# Stepwise replacements in a nanobody modelled against a RelE/StbE toxin

The starting design was a 118-residue nanobody (VHH) with no confident pose on its target, the RelE/StbE family addiction module toxin from Leptotrichia wadei. All structures and effects on binding described here came from computer predictions, not from measurements.

Target sequence, possibly a single domain: MKYKVIIREKAEKQLNKLDNSIKLKIMRYIKQNLNETDNPKKFGKALRYNLKGFWRYQVENYRIIAKIEESELFILVVQINKRDKIYI

Starting nanobody: QVQLQESGGGLVQAGGSLRLSCAASGTINIFHPMGWYRQAPGKEREFVATIGYAGSTNYADSVKGRFTISRDNAKNTVYLQMNSLKPEDTAVYYCAVKDYFEPRFDYWGQGTQVTVSS

A model of the two together, with the target as the first chain:
């Protein structure tokens, strides 16, 4: 069973504001690791507290925040932000 | 492979409106923004508008506020609503499907003529 990535409008706008080099790296990461994967959790970390139910993926100094919809087999990318803080 | 079919061009008086459509056959997903470009006689092809798979839009300054791009992902179709048309909007309008990774996989439509009479 394969998940499809859906990038929400906010995340798409964030991505389109990035320099082409990092934008391409993020898009390649999504294509290679998330889109049509059968294991959307493999490279991600589950978020806690007020972000419970969301997953984080990292590409250089950026993070991809997504919700995994298991019943629909979607990975909903909701934000793509530069990492302002280091999470441990 | 992607094939593109434009429609909706024609002759219209200045101040009028037209709606262009472009239907794409083939696989269109988050990696394929779609857009409109135009070429007037004796000029280079120029950017008009693009729309990402999720609906994020970008416009040339010359058309902002007058043109609206939209897409229907279920139909693999992109639309250009053109309002307040001016004679300088006269051109052949081309639909394009872009590939983020490989420009050689960009696809172009045949073009549709838009003529705005004064």
């Amino acid at each position: 069973m394969k998940y499809k990535v859906i990038i929400r409008e906010k995340a798409e706008k964030q991505l389109n504001k990035l320099d082409n080099s990092i934008k391409l790296k993020i898009m390649r990461y999504i294509k290679q690791n998330l889109n049509e994967t059968d294991n959307p959790k493999k490279f991600g970390k589950a978020l806690r507290y007020n972000l419970k139910g969301f997953w984080r993926y990292q590409v250089e100094n950026y993070r991809i925040i997504a919700k995994i919809e298991e019943s629909e087999l979607f990975i909903l990318v909701v934000q793509i932000n530069k990492r302002d803080k280091i999470y441990i | 492979q992607v094939q593109l079919q434009e429609s909706g061009g024609g002759l219209v008086q200045a101040g009028g409106s037209l709606r262009l459509s472009c239907a794409a056959s083939g696989t269109i997903n988050i990696f394929h923004p779609m857009g409109w470009y135009r070429q007037a006689p004796g000029k280079e092809r120029e950017f008009v508008a693009t729309i990402g798979y999720a609906g994020s839009t970008n416009y040339a300054d010359s058309v902002k506020g007058r043109f609206t791009i939209s897409r229907d992902n279920a139909k693999n179709t992109v639309y250009l609503q053109m309002n307040s048309l001016k004679p300088e909007d006269t051109a052949v309008y081309y639909c394009a499907v872009k590939d983020y990774f490989e420009p050689r996989f960009d696809y172009w439509g045949q073009g549709t003529q838009v003529t705005v009479s004064s």

Residues were numbered sequentially along each chain, not by an antibody scheme. Each step was made on the best design so far, called the reference, and compared with it.

## 1. G52L and T57A

G52L and T57A on the binder lowered predicted binding relative to the starting design. The pair added a hydrophobic side chain to CDR2 and removed a hydroxyl further along that loop. Neither design had a reliable pose, so contacts could not explain the decline.

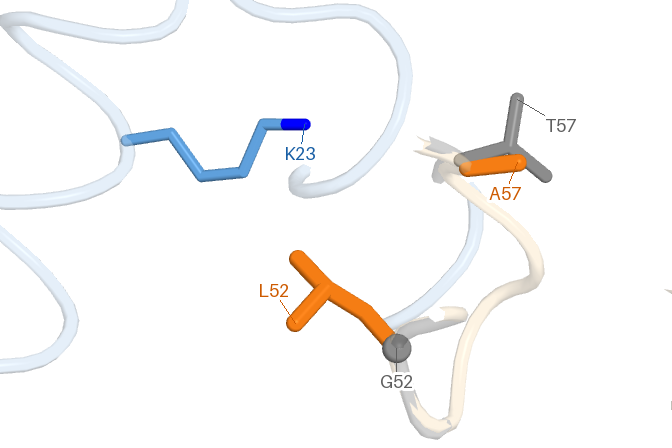
G52L and T57A with target K23, the old binder laid onto the new pose; in the close-ups, old side chains are gray, new ones orange and target residues blue. Dashes in these pictures mark polar contacts in a single prediction; only those that persist from model to model count as bonds in the text.

## 2. S56I

The S56I variant underperformed the reference in predicted binding. A small hydrogen-bonding residue in CDR2 became branched and nonpolar, and the binder's placement stayed uncertain.

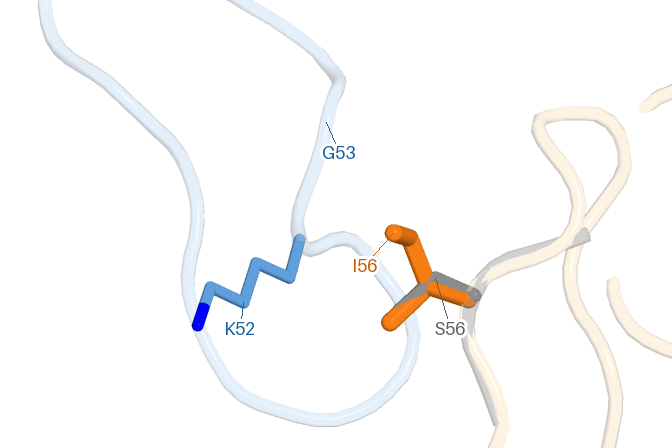
S56I with target K52 and G53, the old binder laid onto the new pose.

## 3. A54D and S56Y

Checked in silico, A54D with S56Y looked like a downgrade. Adding a negative charge and an aromatic ring to CDR2 produced no dependable interface, and their effects could not be separated.

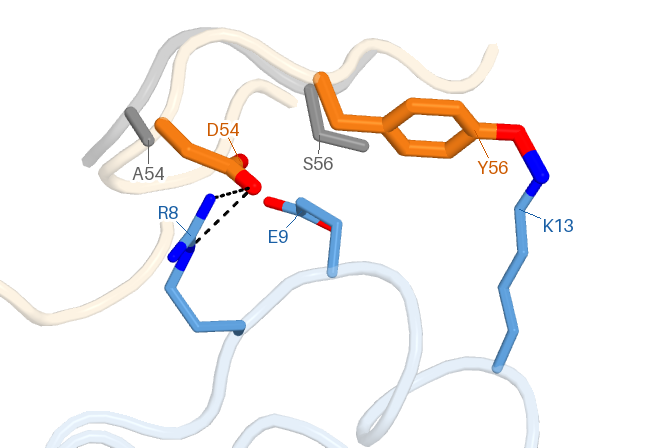
A54D and S56Y with target R8, E9 and K13, the old binder laid onto the new pose.

## 4. G55N

The G55N mutant was expected to bind less avidly than the reference. Losing glycine may have restricted the CDR2 backbone, but there was no trustworthy pose against which to check this.

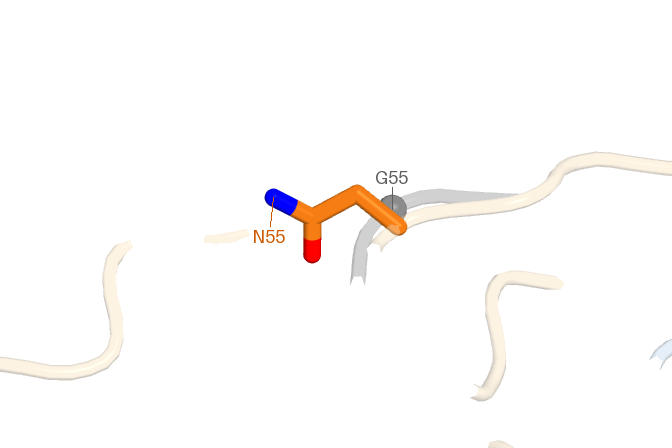
G55N, the old binder laid onto the new pose, with no target residue close enough to draw.

## 5. F31M and Y100V

With F31M and Y100V, modelled binding weakened. CDR1 and CDR3 each lost an aromatic ring, reducing the flat surface available for packing, and the complex remained ill-defined.

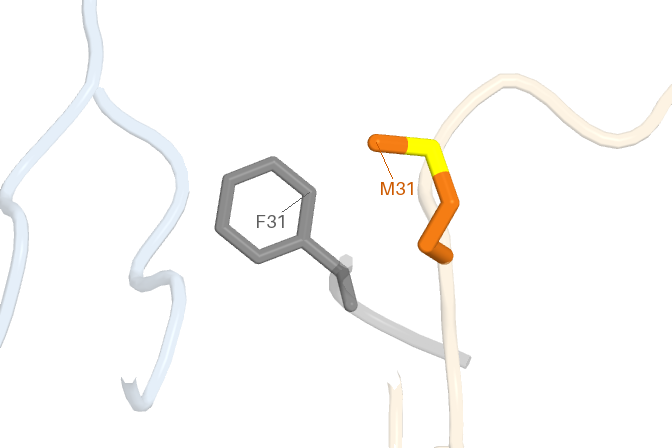
F31M, the old binder laid onto the new pose, with no target residue close enough to draw.

## 6. Y53H and F101Y

With Y53H and F101Y applied, predicted binding was reduced. These replacements kept rings in CDR2 and CDR3 while altering their polarity. Again, no credible contacts emerged to explain the result.

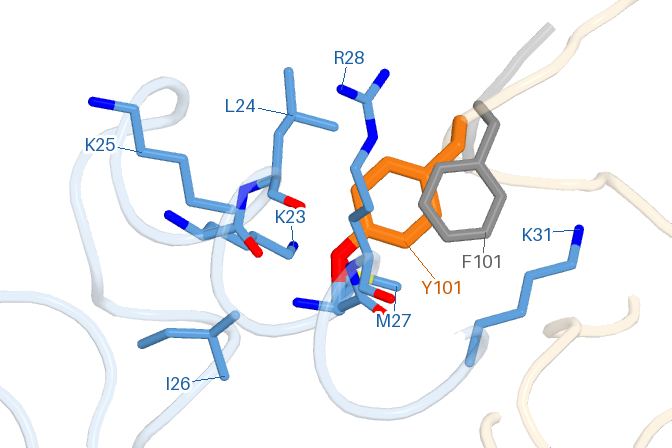
F101Y with target residues including K23, L24, M27, R28 and K31.

## 7. G52R and F101Y

G52R and F101Y on the binder brought computed binding down. A long, positively charged side chain in CDR2 and an extra hydroxyl in CDR3 left the pose unresolved. The starting design remained the reference.

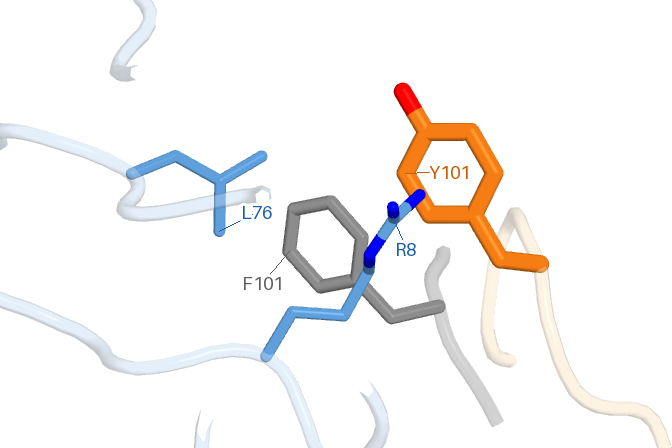
F101Y with target R8 and L76, the old binder laid onto the new pose.

## 8. P33V and G52L

The P33V/G52L variant far outperformed the reference in predicted binding, and both replacements were carried forward. A confident pose appeared, with L52 in the binder's CDR2 lying against the target's helical residues E12 and N16. Binder residues A54, G55 and S56 made backbone hydrogen bonds to target E12, while F31 and F101 rested on a patch around target M27.

V33 in CDR1 had no persistent target contact, although releasing proline's backbone constraint might have reshaped the loop. G52L had not helped alongside T57A in step 1, which hinted at a role for P33V without isolating it.

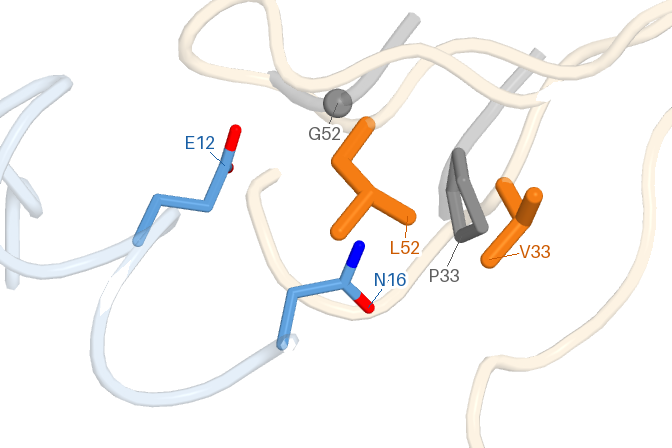
G52L and P33V with target E12 and N16.

## 9. N29T and H32N

In silico, N29T with H32N looked like a large downgrade from the new reference. Neither CDR1 residue had touched the target consistently, yet the pose became unreliable. Lost contacts at these positions therefore did not explain the outcome.

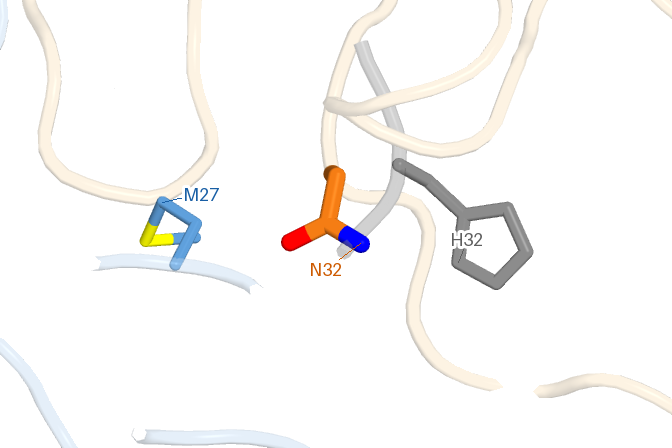
H32N with target M27, the variant laid onto the earlier design's pose.

## 10. F31M and S56Y

The F31M/S56Y mutant was predicted to bind far less avidly than the reference, and its pose was uncertain. In CDR1, F31 had packed against target M27, I30, K31 and N35, a surface that flexible methionine might cover less well than a ring. In CDR2, S56 had packed against and hydrogen-bonded to target E12, where tyrosine could be too bulky. Either replacement could have been responsible.

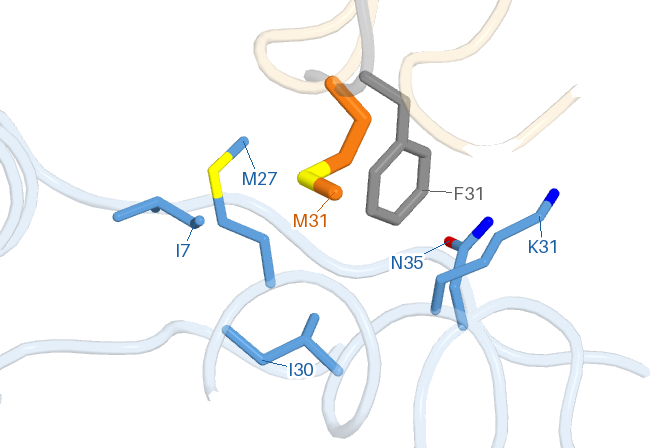
F31M with target I7, M27, I30, K31 and N35.

## 11. F31R and G55L

With F31R and G55L, modelled binding weakened sharply and no firm pose remained. Arginine brought a positive charge to the CDR1 position that had faced nonpolar side chains and K31 on the target. Leucine might also have distorted CDR2 where G55 had made a backbone hydrogen bond to target E12. The two effects were not separated.

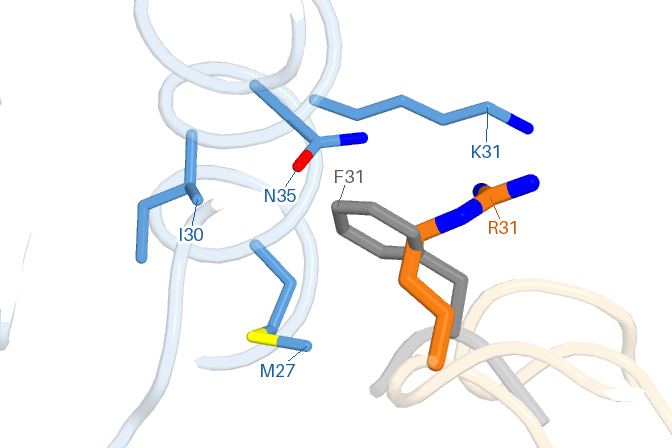
F31R with target M27, I30, K31 and N35, the variant laid onto the earlier design's pose.

## 12. A54V and F101N

With A54V and F101N applied, predicted binding was greatly reduced, along with confidence in the pose. A54 in CDR2 had sat against target E12 and made a backbone hydrogen bond to it, perhaps leaving little room for valine. F101 in CDR3 had covered target M27, R28 and K31, whose long side chains offered nonpolar surface better suited to a ring than to a small amide. Both explanations were plausible.

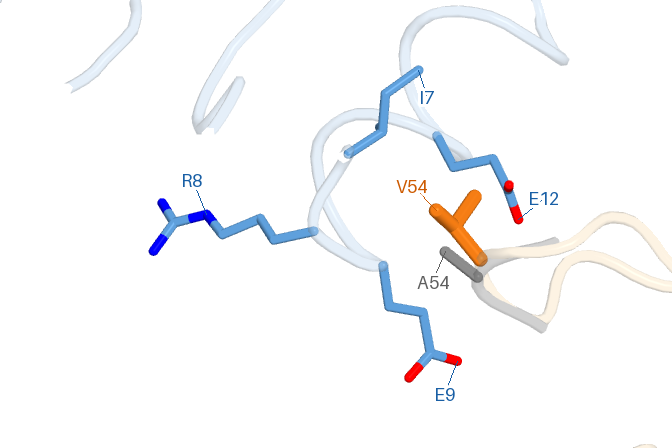
A54V with target I7, R8, E9 and E12, the variant laid onto the earlier design's pose.

## 13. H32N

H32N on the binder sent computed binding far down and left the pose undefined. This replacement alone was thus enough to produce a loss like that of step 9, leaving the effect of N29T unknown. Since H32 had no stable target contact, it may have supported the CDR1 conformation that presented the neighbouring F31.

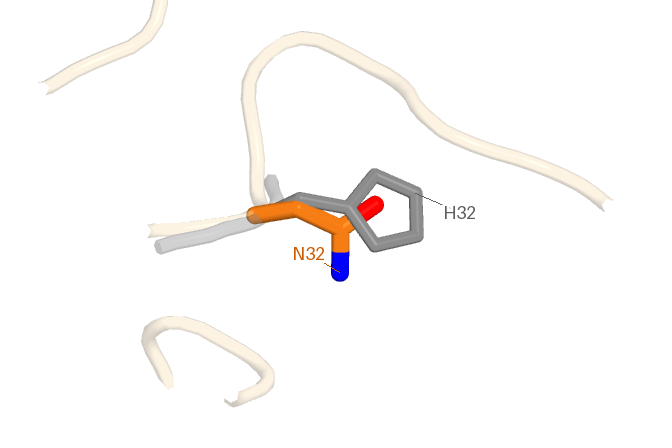
H32N, with no target residue close enough to draw.

## 14. F31H and L52H

The F31H/L52H variant fell far short of the reference in predicted binding and could not be placed reliably. Polar imidazoles replaced the CDR1 phenyl ring on the target's M27 patch and the CDR2 leucine beside target E12 and N16. Poorer nonpolar packing was a possible cause, although F31 was never changed alone.

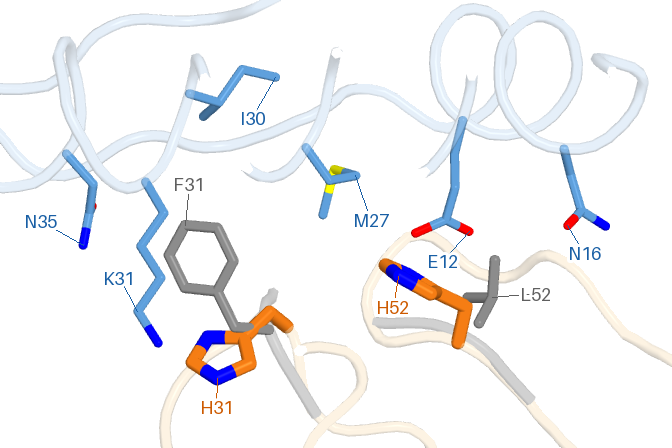
F31H and L52H with target E12, N16, M27, I30, K31 and N35, the variant laid onto the earlier design's pose.

## 15. T57A

Checked in silico, T57A looked like an upgrade, and it joined the reference. Neither threonine nor alanine at this CDR2 position made lasting contact with the target, so any benefit was presumably indirect, perhaps through the adjacent S56. The same replacement had been part of the unfavourable pair in step 1, where the binder still carried P33.

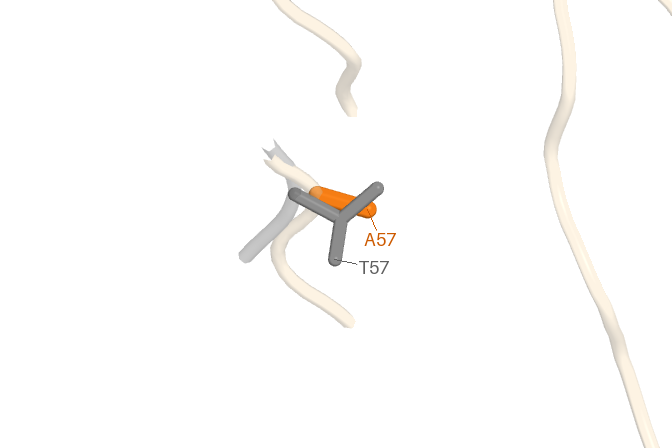
T57A, with no target residue close enough to draw.

## 16. L52G and E102S

The L52G/E102S mutant was expected to bind more avidly than the reference, and both replacements were retained. Restoring glycine in CDR2 traded leucine's packing on target E12 and N16 for a marginal contact with E12. Meanwhile, binder S56 gained packing on target K13 and a hydrogen bond to target N16, suggesting that the loop had settled differently against the helix.

Position 102 in CDR3 lost a negative charge but had no regular target contact before or after. The gain could not be assigned to either replacement, although L52 was evidently dispensable in this background.

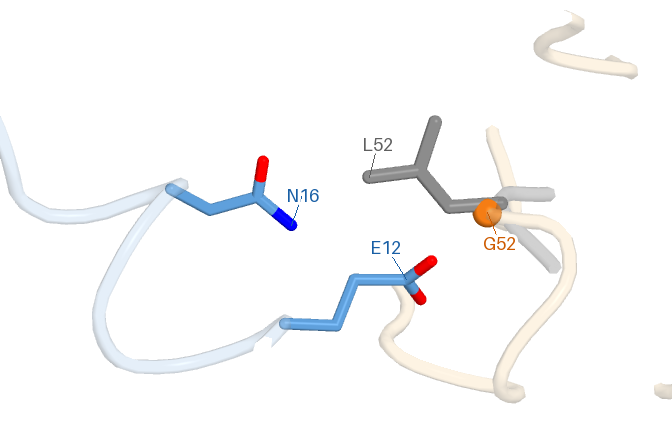
L52G with target E12 and N16.

## 17. A54N

With A54N, modelled binding weakened greatly and the pose was no longer dependable. A54 in CDR2 had supplied both packing and a backbone hydrogen bond to target E12. Together with the unfavourable variants containing aspartate or valine here, this isolated change suggested that the position had little room for anything larger than alanine.

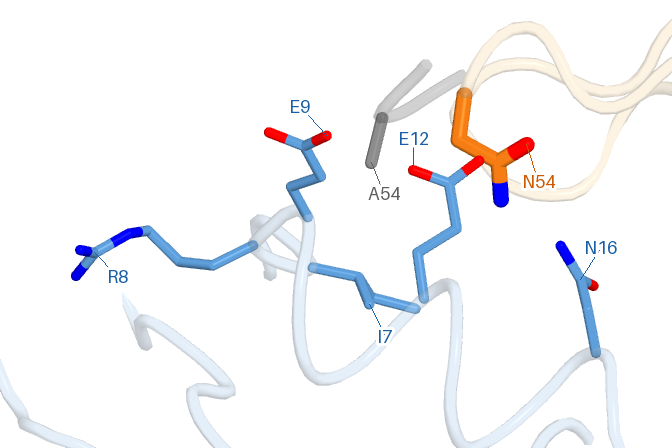
A54N with target I7, R8, E9, E12 and N16.

## The best design and what the target favoured

The design from step 16 was best overall, with a confident interface and far better predicted binding than the start. It differed by P33V, T57A and E102S, none of which made steady contact with the target.

Final nanobody: QVQLQESGGGLVQAGGSLRLSCAASGTINIFHVMGWYRQAPGKEREFVATIGYAGSANYADSVKGRFTISRDNAKNTVYLQMNSLKPEDTAVYYCAVKDYFSPRFDYWGQGTQVTVSS

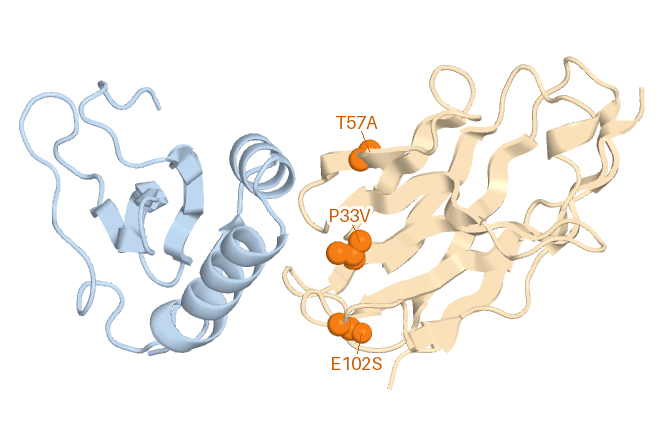
The whole final complex, with the target pale blue, the binder pale orange and side chains that differ from the start as orange spheres.

The predictions favoured a compact CDR2 against the target helix bearing E12. Binder Y53, A54, G55 and S56 all made backbone hydrogen bonds to that glutamate, and S56 added further hydrogen bonding to target E12 and N16 and packing on K13. Small residues suited binder positions 54 to 56, with serine supplying a hydroxyl.

Beside this polar anchor, the models favoured hydrophobic and aromatic side chains. In CDR1, I30 lay on the target's strand residues V5 and I7, and F31 covered target M27, I30, K31 and N35. In CDR3, Y100 packed on target K23, L24 and M27, and F101 on target M27, R28 and K31. Binder I30 was never varied, and the evidence for these aromatics came from contacts and paired replacements.

Overall, the predictions favoured keeping V33, A57 and H32 in the binder despite their lack of steady target contacts. They argued against enlarging positions 54 to 56, against asparagine at 32 and, more tentatively, against replacing the aromatic side chains around target M27 with smaller, more polar or charged ones.